# Shaping a minibinder against a DUF6305 protein

A binder at this site had to cover a hydrophobic patch on a helix while accommodating the lysines and arginines around it. Nonpolar side chains gain from burial, whereas charged ones pay for losing water unless they find partners. The target was a DUF6305 domain-containing protein from unclassified Candidatus Aminicenantes.

Target sequence: MKRTIVTLKSLATIIMILSAGAQPKPPQFSPPALITSAGQNAEVQMVAVLAKRAGLDHNLNKLATAEDLSGQRTLILVLGASLKGLGAAGLDISKEMNRVQGLVEAARQKNIPVLCLHLGGEERRGAQSDEFIKAFLPAARMAIVVKSGNKDGLFTRLCQEHSIVLVEVEKTVEALEPLKKAFALS

Starting 66-residue binder: DDDDDFDYSALDDDTLERYLLQAAALAEVLYGDDDDALEEYNEEFSEEPSDEFLRFFRAYLKLRGR

Modelled complex:
């Protein structure tokens, strides 16, 4: 009898979620998360440290491709170009753009949500970094950005245009709390 | 746990911020291909690293790659 009668509360909750998106809007992501860079930046390693401190089940793979999405429920992209990092990885801008583009397209096809971070601030802005930001931020559901990297409002405009939840922080370590909230971690 | 585990919860936020910035810069000196990285590192991080930072850095390096 109880299993046959879905409670009006449960049905109303389901209808409310489906019908209007009326729920308050912190986006929610699920572990495990595949962490990679978009531009071979050093900040991808900082995100891995924050994920470990957050208790987030994650996999760091700086050279991740579409096959690495198997078993993953979130893709985390750390945005920003480092020519030094690209050279150390045996990559150039074009090869890295191709790698990340293939990864993001595979995530879209598998309905794997994307969380972007830009933690390098003002020093991780410029023609090359902005190329990765403009190419890949639009695929995200949420972005966590150090404010000094958003002085010109680029992240604000792109996130508004693509309905991306933007969270700005003052320091790198402050990305920890919005990261925890994004995954509903304590 | 393993000798590569660092208790990141033991660091206050200001210390974690400094260590993250310093570790990224030091990794560039050691594993990057920029000849100027050492000069840039010394400009910003002129003090000898603490034993705690060196333990942090070892754990940081182990997270770097699979």
């Amino acid at each position: 009898m109880k299993r046959t009668i879905v409670t009006l509360k449960s049905l109303a909750t389901i209808i409310m979620i489906l019908s209007a998106g009326a729920q308050p809007k912190p986006p929610q992501f699920s572990p495990p998360a595949l962490i990679t860079s978009a531009g071979q930046n050093a900040e991808v390693q900082m995100v891995a440290v924050l994920a470990k401190r957050a208790g987030l089940d994650h996999n760091l793979n700086k050279l991740a491709t579409a096959e690495d999405l198997s078993g993953q429920r979130t893709l985390i992209l750390v945005l920003g170009a480092s020519l030094k990092g690209l050279g150390a990885a045996g990559l150039d801008i074009s090869k890295e753009m191709n790698r990340v583009q293939g990864l993001v397209e595979a995530a879209r096809q598998k309905n794997i949500p994307v969380l972007c971070l830009h933690l390098g601030g003002e020093e991780r802005r410029g023609a090359q970094s902005d190329e990765f930001i403009k190419a890949f931020l639009p695929a995200a559901r949420m972005a966590i950005v150090v404010k000094s990297g958003n002085k010109d409002g680029l992240f604000t405009r792109l996130c508004q245009e693509h309905s991306i939840v933007l969270v700005e922080v003052e320091k790198t370590v402050e990305a920890l709390e919005p990261l925890k909230k994004a995954f509903a971690l304590s | 746990d393993d000798d590569d585990d660092f208790d990141y919860s033991a660091l206050d936020d200001d210390t974690l911020e400094r260590y993250l910035l310093q570790a990224a810069a030091l990794a560039e000196v050691l594993y990057g291909d920029d000849d100027d990285a050492l000069e840039e590192y010394n400009e910003e991080f002129s003090e000898e690293p603490s034993d705690e930072f060196l333990r942090f850095f070892r754990a940081y390096l182990k997270l770097r790659g699979r």

All structures and outcomes were computed rather than measured, with each effect inferred from a predicted interface. Every variant was built on the best design so far, called the reference, and compared with it.

## The first helix and its surroundings

L16W/L21A probably impaired binding. In the first helix, the binder's Leu16 had rested against target Arg53 and Val173, while its Leu21 only grazed target Met46. No reliable pose emerged. Tryptophan may have been too bulky, or alanine may have removed support for the helix.

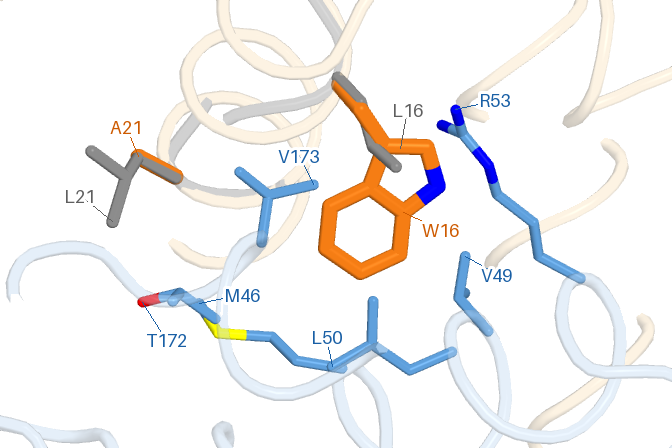
L16W/L21A on the earlier pose near target Met46, Arg53 and Val173, with old side chains gray, new ones orange and target residues blue. Throughout, dashed lines are the polar contacts of just the one model drawn; the text goes by what most predictions agree on, which may be fewer bonds.

Were E17A/R64T adopted, the target would be held more weakly, the prediction indicated. The binder's Glu17 had hydrogen-bonded to target Thr172 and the backbone of Thr172 and Val173, which alanine's side chain cannot do. Its Arg64, in the third helix, had lain against target Gln45. The variant's placement was uncertain.

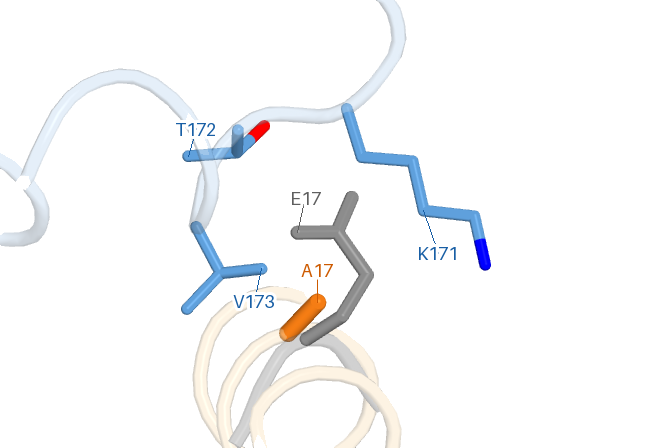
E17A on the earlier pose beside target Lys171, Thr172 and Val173.

N42V seemed favorable to predicted binding and became the reference. Neither residue at this second-helix position made steady contact with the target, so the effect was presumably indirect. Elsewhere, the binder's Glu28 gained a hydrogen bond to target Ser82 and a salt bridge to Arg124, although it also approached the like-charged Glu43. The binder's Asp34 stopped packing against target Lys84.

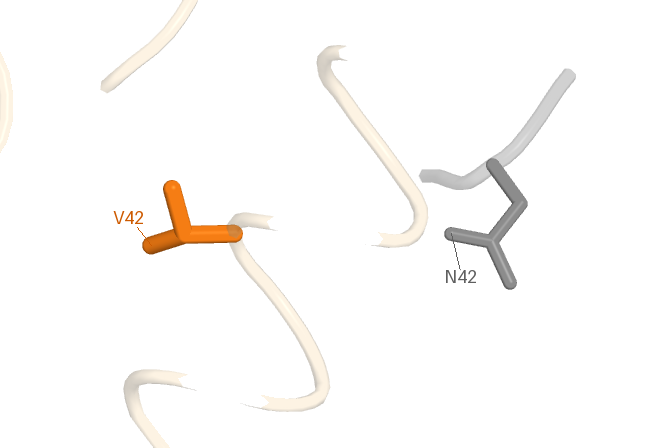
N42V, with the old binder laid onto the new pose and no target residue close enough to draw.

## Polar contacts and the flanking helices

The E17N/A27F variant was judged far worse in predicted binding. Asparagine is shorter than glutamate and neutral, so it may have failed to reach the target backbone at Thr172 and Val173. The binder's Ala27 had only brushed target Ala42. Without a dependable pose, the fate of either contact was unknown.

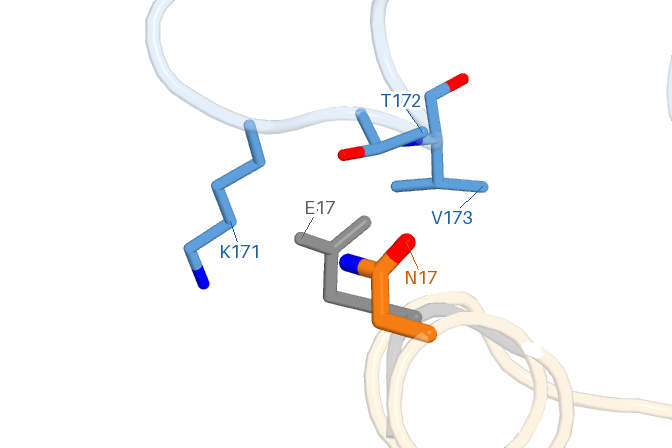
E17N on the earlier pose near target Lys171, Thr172 and Val173.

Y60R/L63M/R66Q was expected to weaken the complex greatly, and it gave no credible pose. The binder's Tyr60 had covered target Gln45, Met46 and Val49, and its Leu63 had met Ala48, Val49 and Lys52; its Arg66 was peripheral. Replacing an aromatic ring with a flexible cation plausibly suited this largely nonpolar patch poorly.

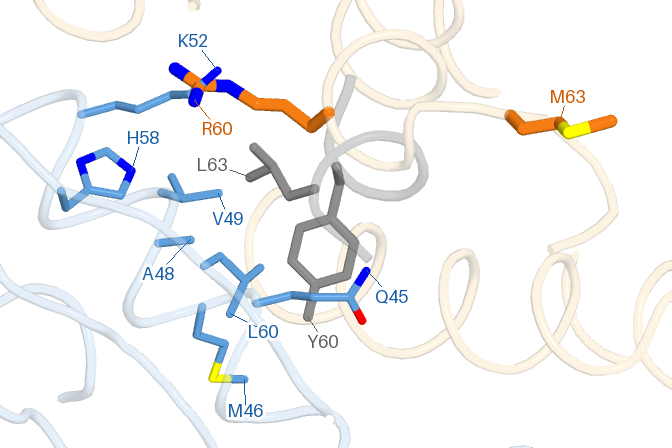
Y60R and L63M on the earlier pose by target Gln45, Met46, Val49 and Lys52.

E17W/Y60H/L63Q probably impaired binding severely. It removed the binder's carboxylate from the target's Thr172 backbone and set more polar side chains against target Val49. Any of these changes could have contributed to the loss of a convincing pose.

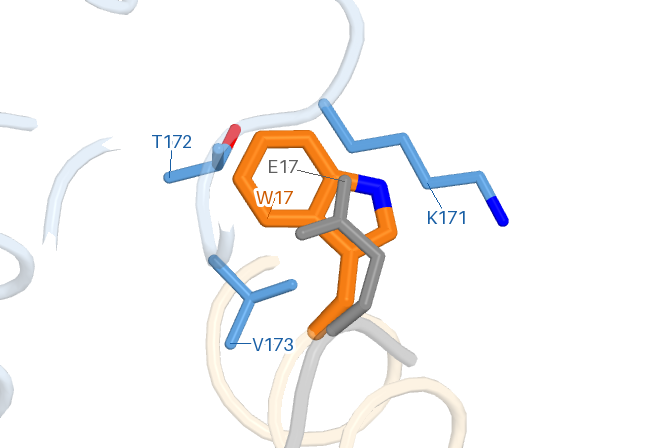
E17W on the earlier pose next to target Lys171, Thr172 and Val173.

With S9A/E17Q/E28V, the target was predicted to be held more weakly, in no well-defined arrangement. The binder's Ser9, in a loop, had scarcely reached target Arg53. Glutamine kept Glu17's length but not its charge, and valine could not reproduce Glu28's bonds to target Ser82 and Arg124.

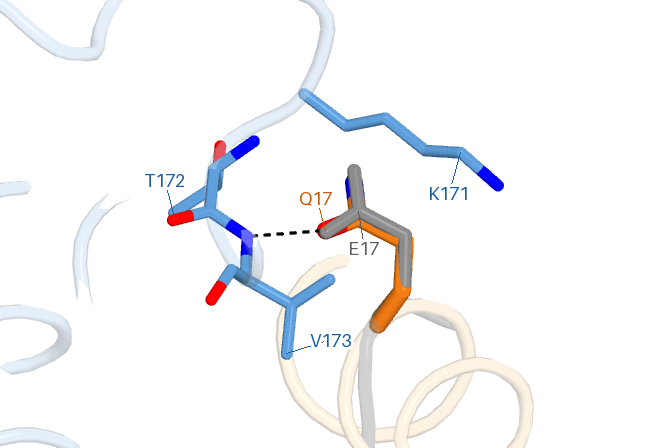
E17Q beside target Lys171, Thr172 and Val173.

S9N/A27F appeared unfavorable to computed binding. The binder's Asn9 grazed target Arg53 as serine had, and its Phe27 now leaned on target Gln45, so the contacts did not explain the decline. Because a pose survived here, E17N seemed the likelier cause of the earlier loss of pose with E17N/A27F.

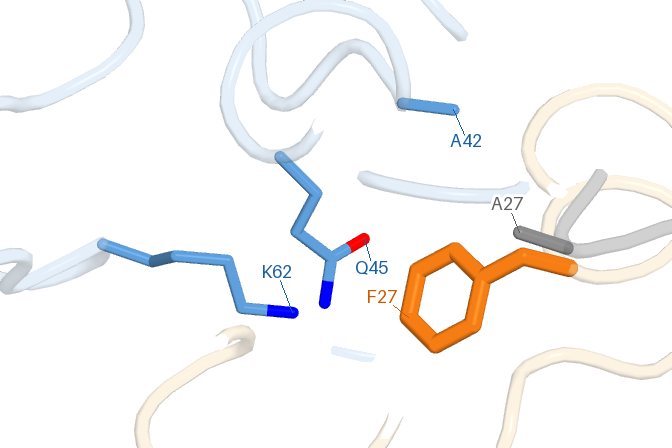
A27F near target Ala42, Gln45 and Lys62.

The E28K/R64K variant was rated far worse in modelled binding and could not be placed reliably. R64K preserved the binder's charge near target Gln45. E28K reversed the charge facing target Arg124, and so may have turned a salt bridge into repulsion.

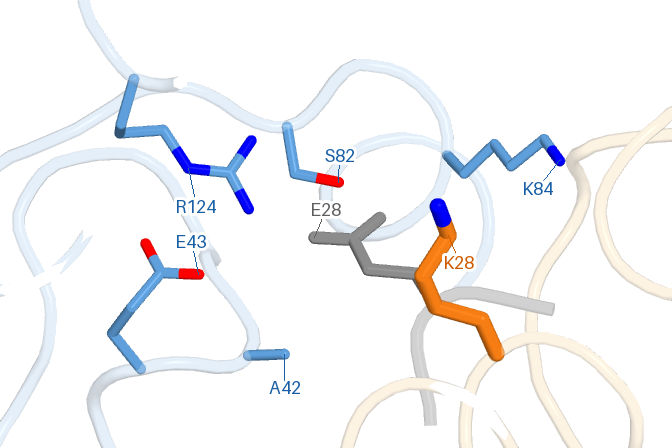
E28K on the earlier pose among target Glu43, Ser82, Lys84 and Arg124.

E17P/L20I was expected to weaken the complex markedly, and no trustworthy pose remained. Proline lacks both Glu17's carboxylate and the backbone NH that a helix uses. The binder's Leu20 had nestled against target Met46 and Val49, where isoleucine's earlier branching might have fitted differently.

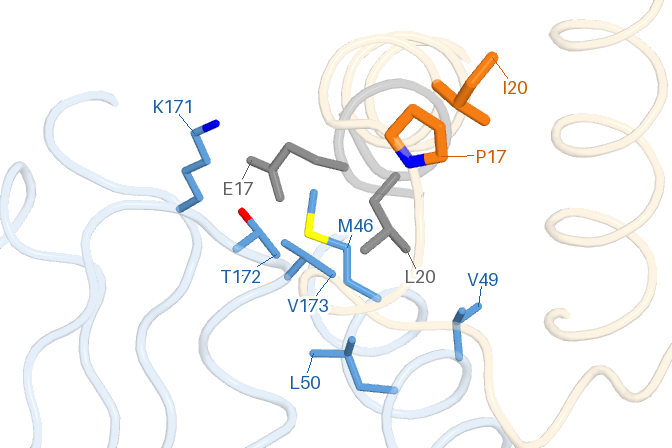
E17P/L20I on the earlier pose near target Met46, Val49, Thr172 and Val173.

E17G/Y31W probably impaired binding greatly, again leaving the pose unresolved. Glycine removed the binder's side chain facing target Thr172 and tends to loosen helices. The binder's Tyr31 had fitted against target Ala42, Lys84, Gly85 and Ala88, a space that tryptophan may have overfilled.

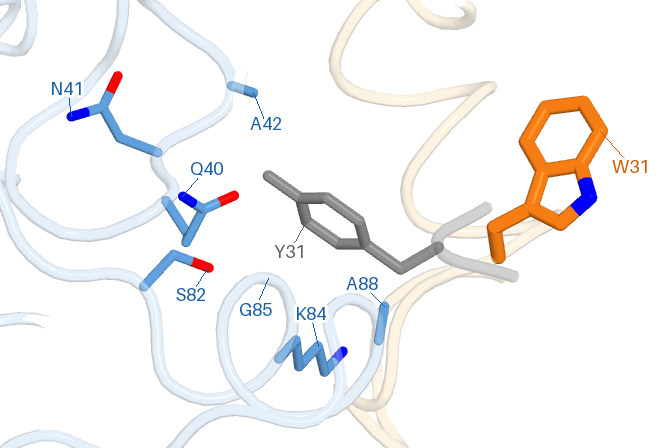
Y31W on the earlier pose by target Ala42, Lys84, Gly85 and Ala88.

## Around the target's Met46 and Gln45

With A24K/Y60F, the target was predicted to be held much more tightly, and this variant became the reference. The binder's Ala24 had contacted only target Met46. Lysine's long side chain also reached Ala42 and the oppositely charged Glu43, despite the nearby positive Arg124.

The binder's Phe60 kept tyrosine's packing on target Gln45, Met46 and Val49 and its backbone hydrogen bond to Gln45. It lost the bond to the target's Ala42 backbone, while the binder's Glu28 gained one there. Broader packing may have helped, but neither substitution was tested alone.

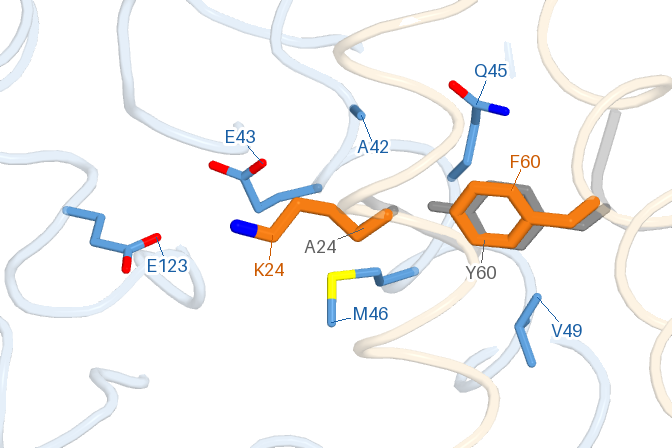
A24K/Y60F near target Ala42, Glu43, Gln45, Met46 and Val49.

D12Y/L20Y/K24F seemed strongly unfavorable to predicted binding and yielded no clear pose. The binder's Asp12, in a loop, had hardly touched target Arg53. Its Leu20 and Lys24 both lay against target Met46, where rigid rings could have caused crowding, and phenylalanine also removed the positive charge near target Glu43.

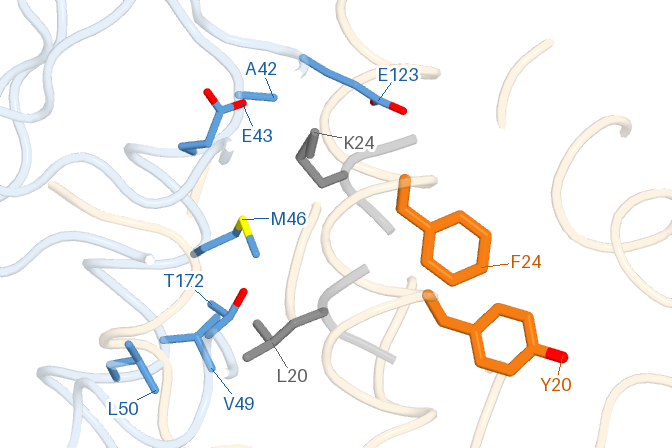
K24F and L20Y on the earlier pose around target Glu43, Met46 and Val49.

The G32A/R64G/R66Q variant was judged better in predicted binding and became the reference. The binder's Ala32 packed against target Lys84, where glycine had made no steady contact. Its Gly64 gave up most of arginine's contact with target Gln45, and its Gln66 lost arginine's faint touch on target Leu60.

The binder's Tyr31 also gained a hydrogen bond to target Gln45, while its Phe60 lost packing on Val49. Alanine's helix preference or less positive charge near target Lys62 could have helped; the contributions were not separated.

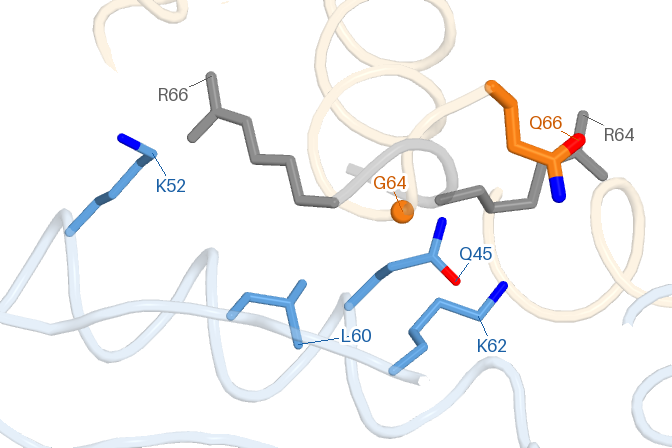
R64G and R66Q near target Gln45, Lys52, Leu60 and Lys62.

E28W/F60L/G64I was expected to weaken the complex substantially, and its placement was unreliable. Tryptophan could not maintain the binder's Glu28 network with target Ala42, Ser82 and Arg124. Leucine offered less surface than the binder's Phe60 to target Gln45 and Met46, and isoleucine added bulk where its Gly64 had only skimmed the target.

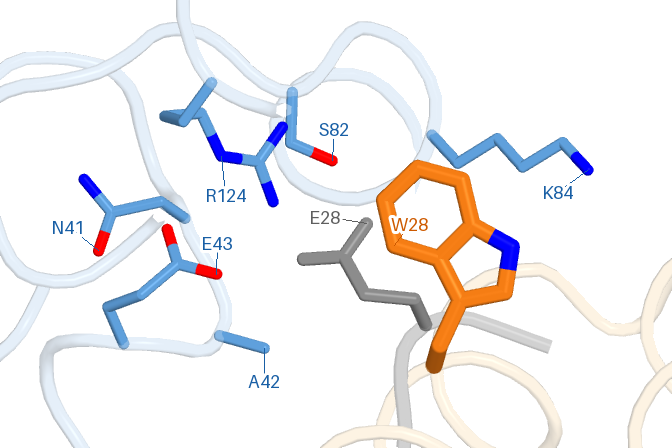
E28W on the earlier pose near target Ala42, Glu43, Ser82 and Arg124.

## The assembled interface

The best design carried A24K/G32A/N42V/Y60F/R64G/R66Q. Its interface was confidently modelled, and its predicted binding was far better than that of the start.

Final sequence: DDDDDFDYSALDDDTLERYLLQAKALAEVLYADDDDALEEYVEEFSEEPSDEFLRFFRAFLKLGGQ

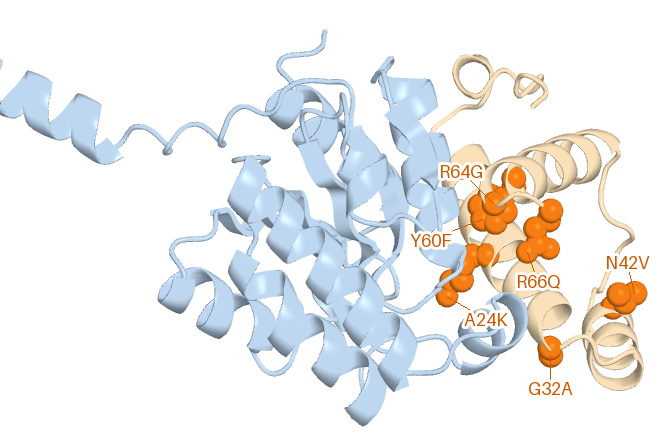
The final complex, with the target pale blue, the binder pale orange and side chains that differ from the start as orange spheres.

The predictions favored a hydrophobic center, with the binder's Leu20 and Phe60 on target Met46 and its Leu16 on Val173. The binder's Lys24 extended this packing toward target Glu43, and its Tyr31 and small Ala32 met target Lys84. Val42 helped without a steady contact.

Around that center, they favored acidic binder residues with specific partners: Glu17 at the target's Thr172–Val173 backbone, and Glu28 at target Ser82 and Arg124. The binder's Asp13 and Tyr8 engaged target Arg53 but were never varied.

The changes to avoid appeared to be replacing either glutamate, placing larger rings at binder positions 16, 20 or 31, and putting more polar side chains at 60 or 63. These cautions remained inferences, since each such substitution arrived with others.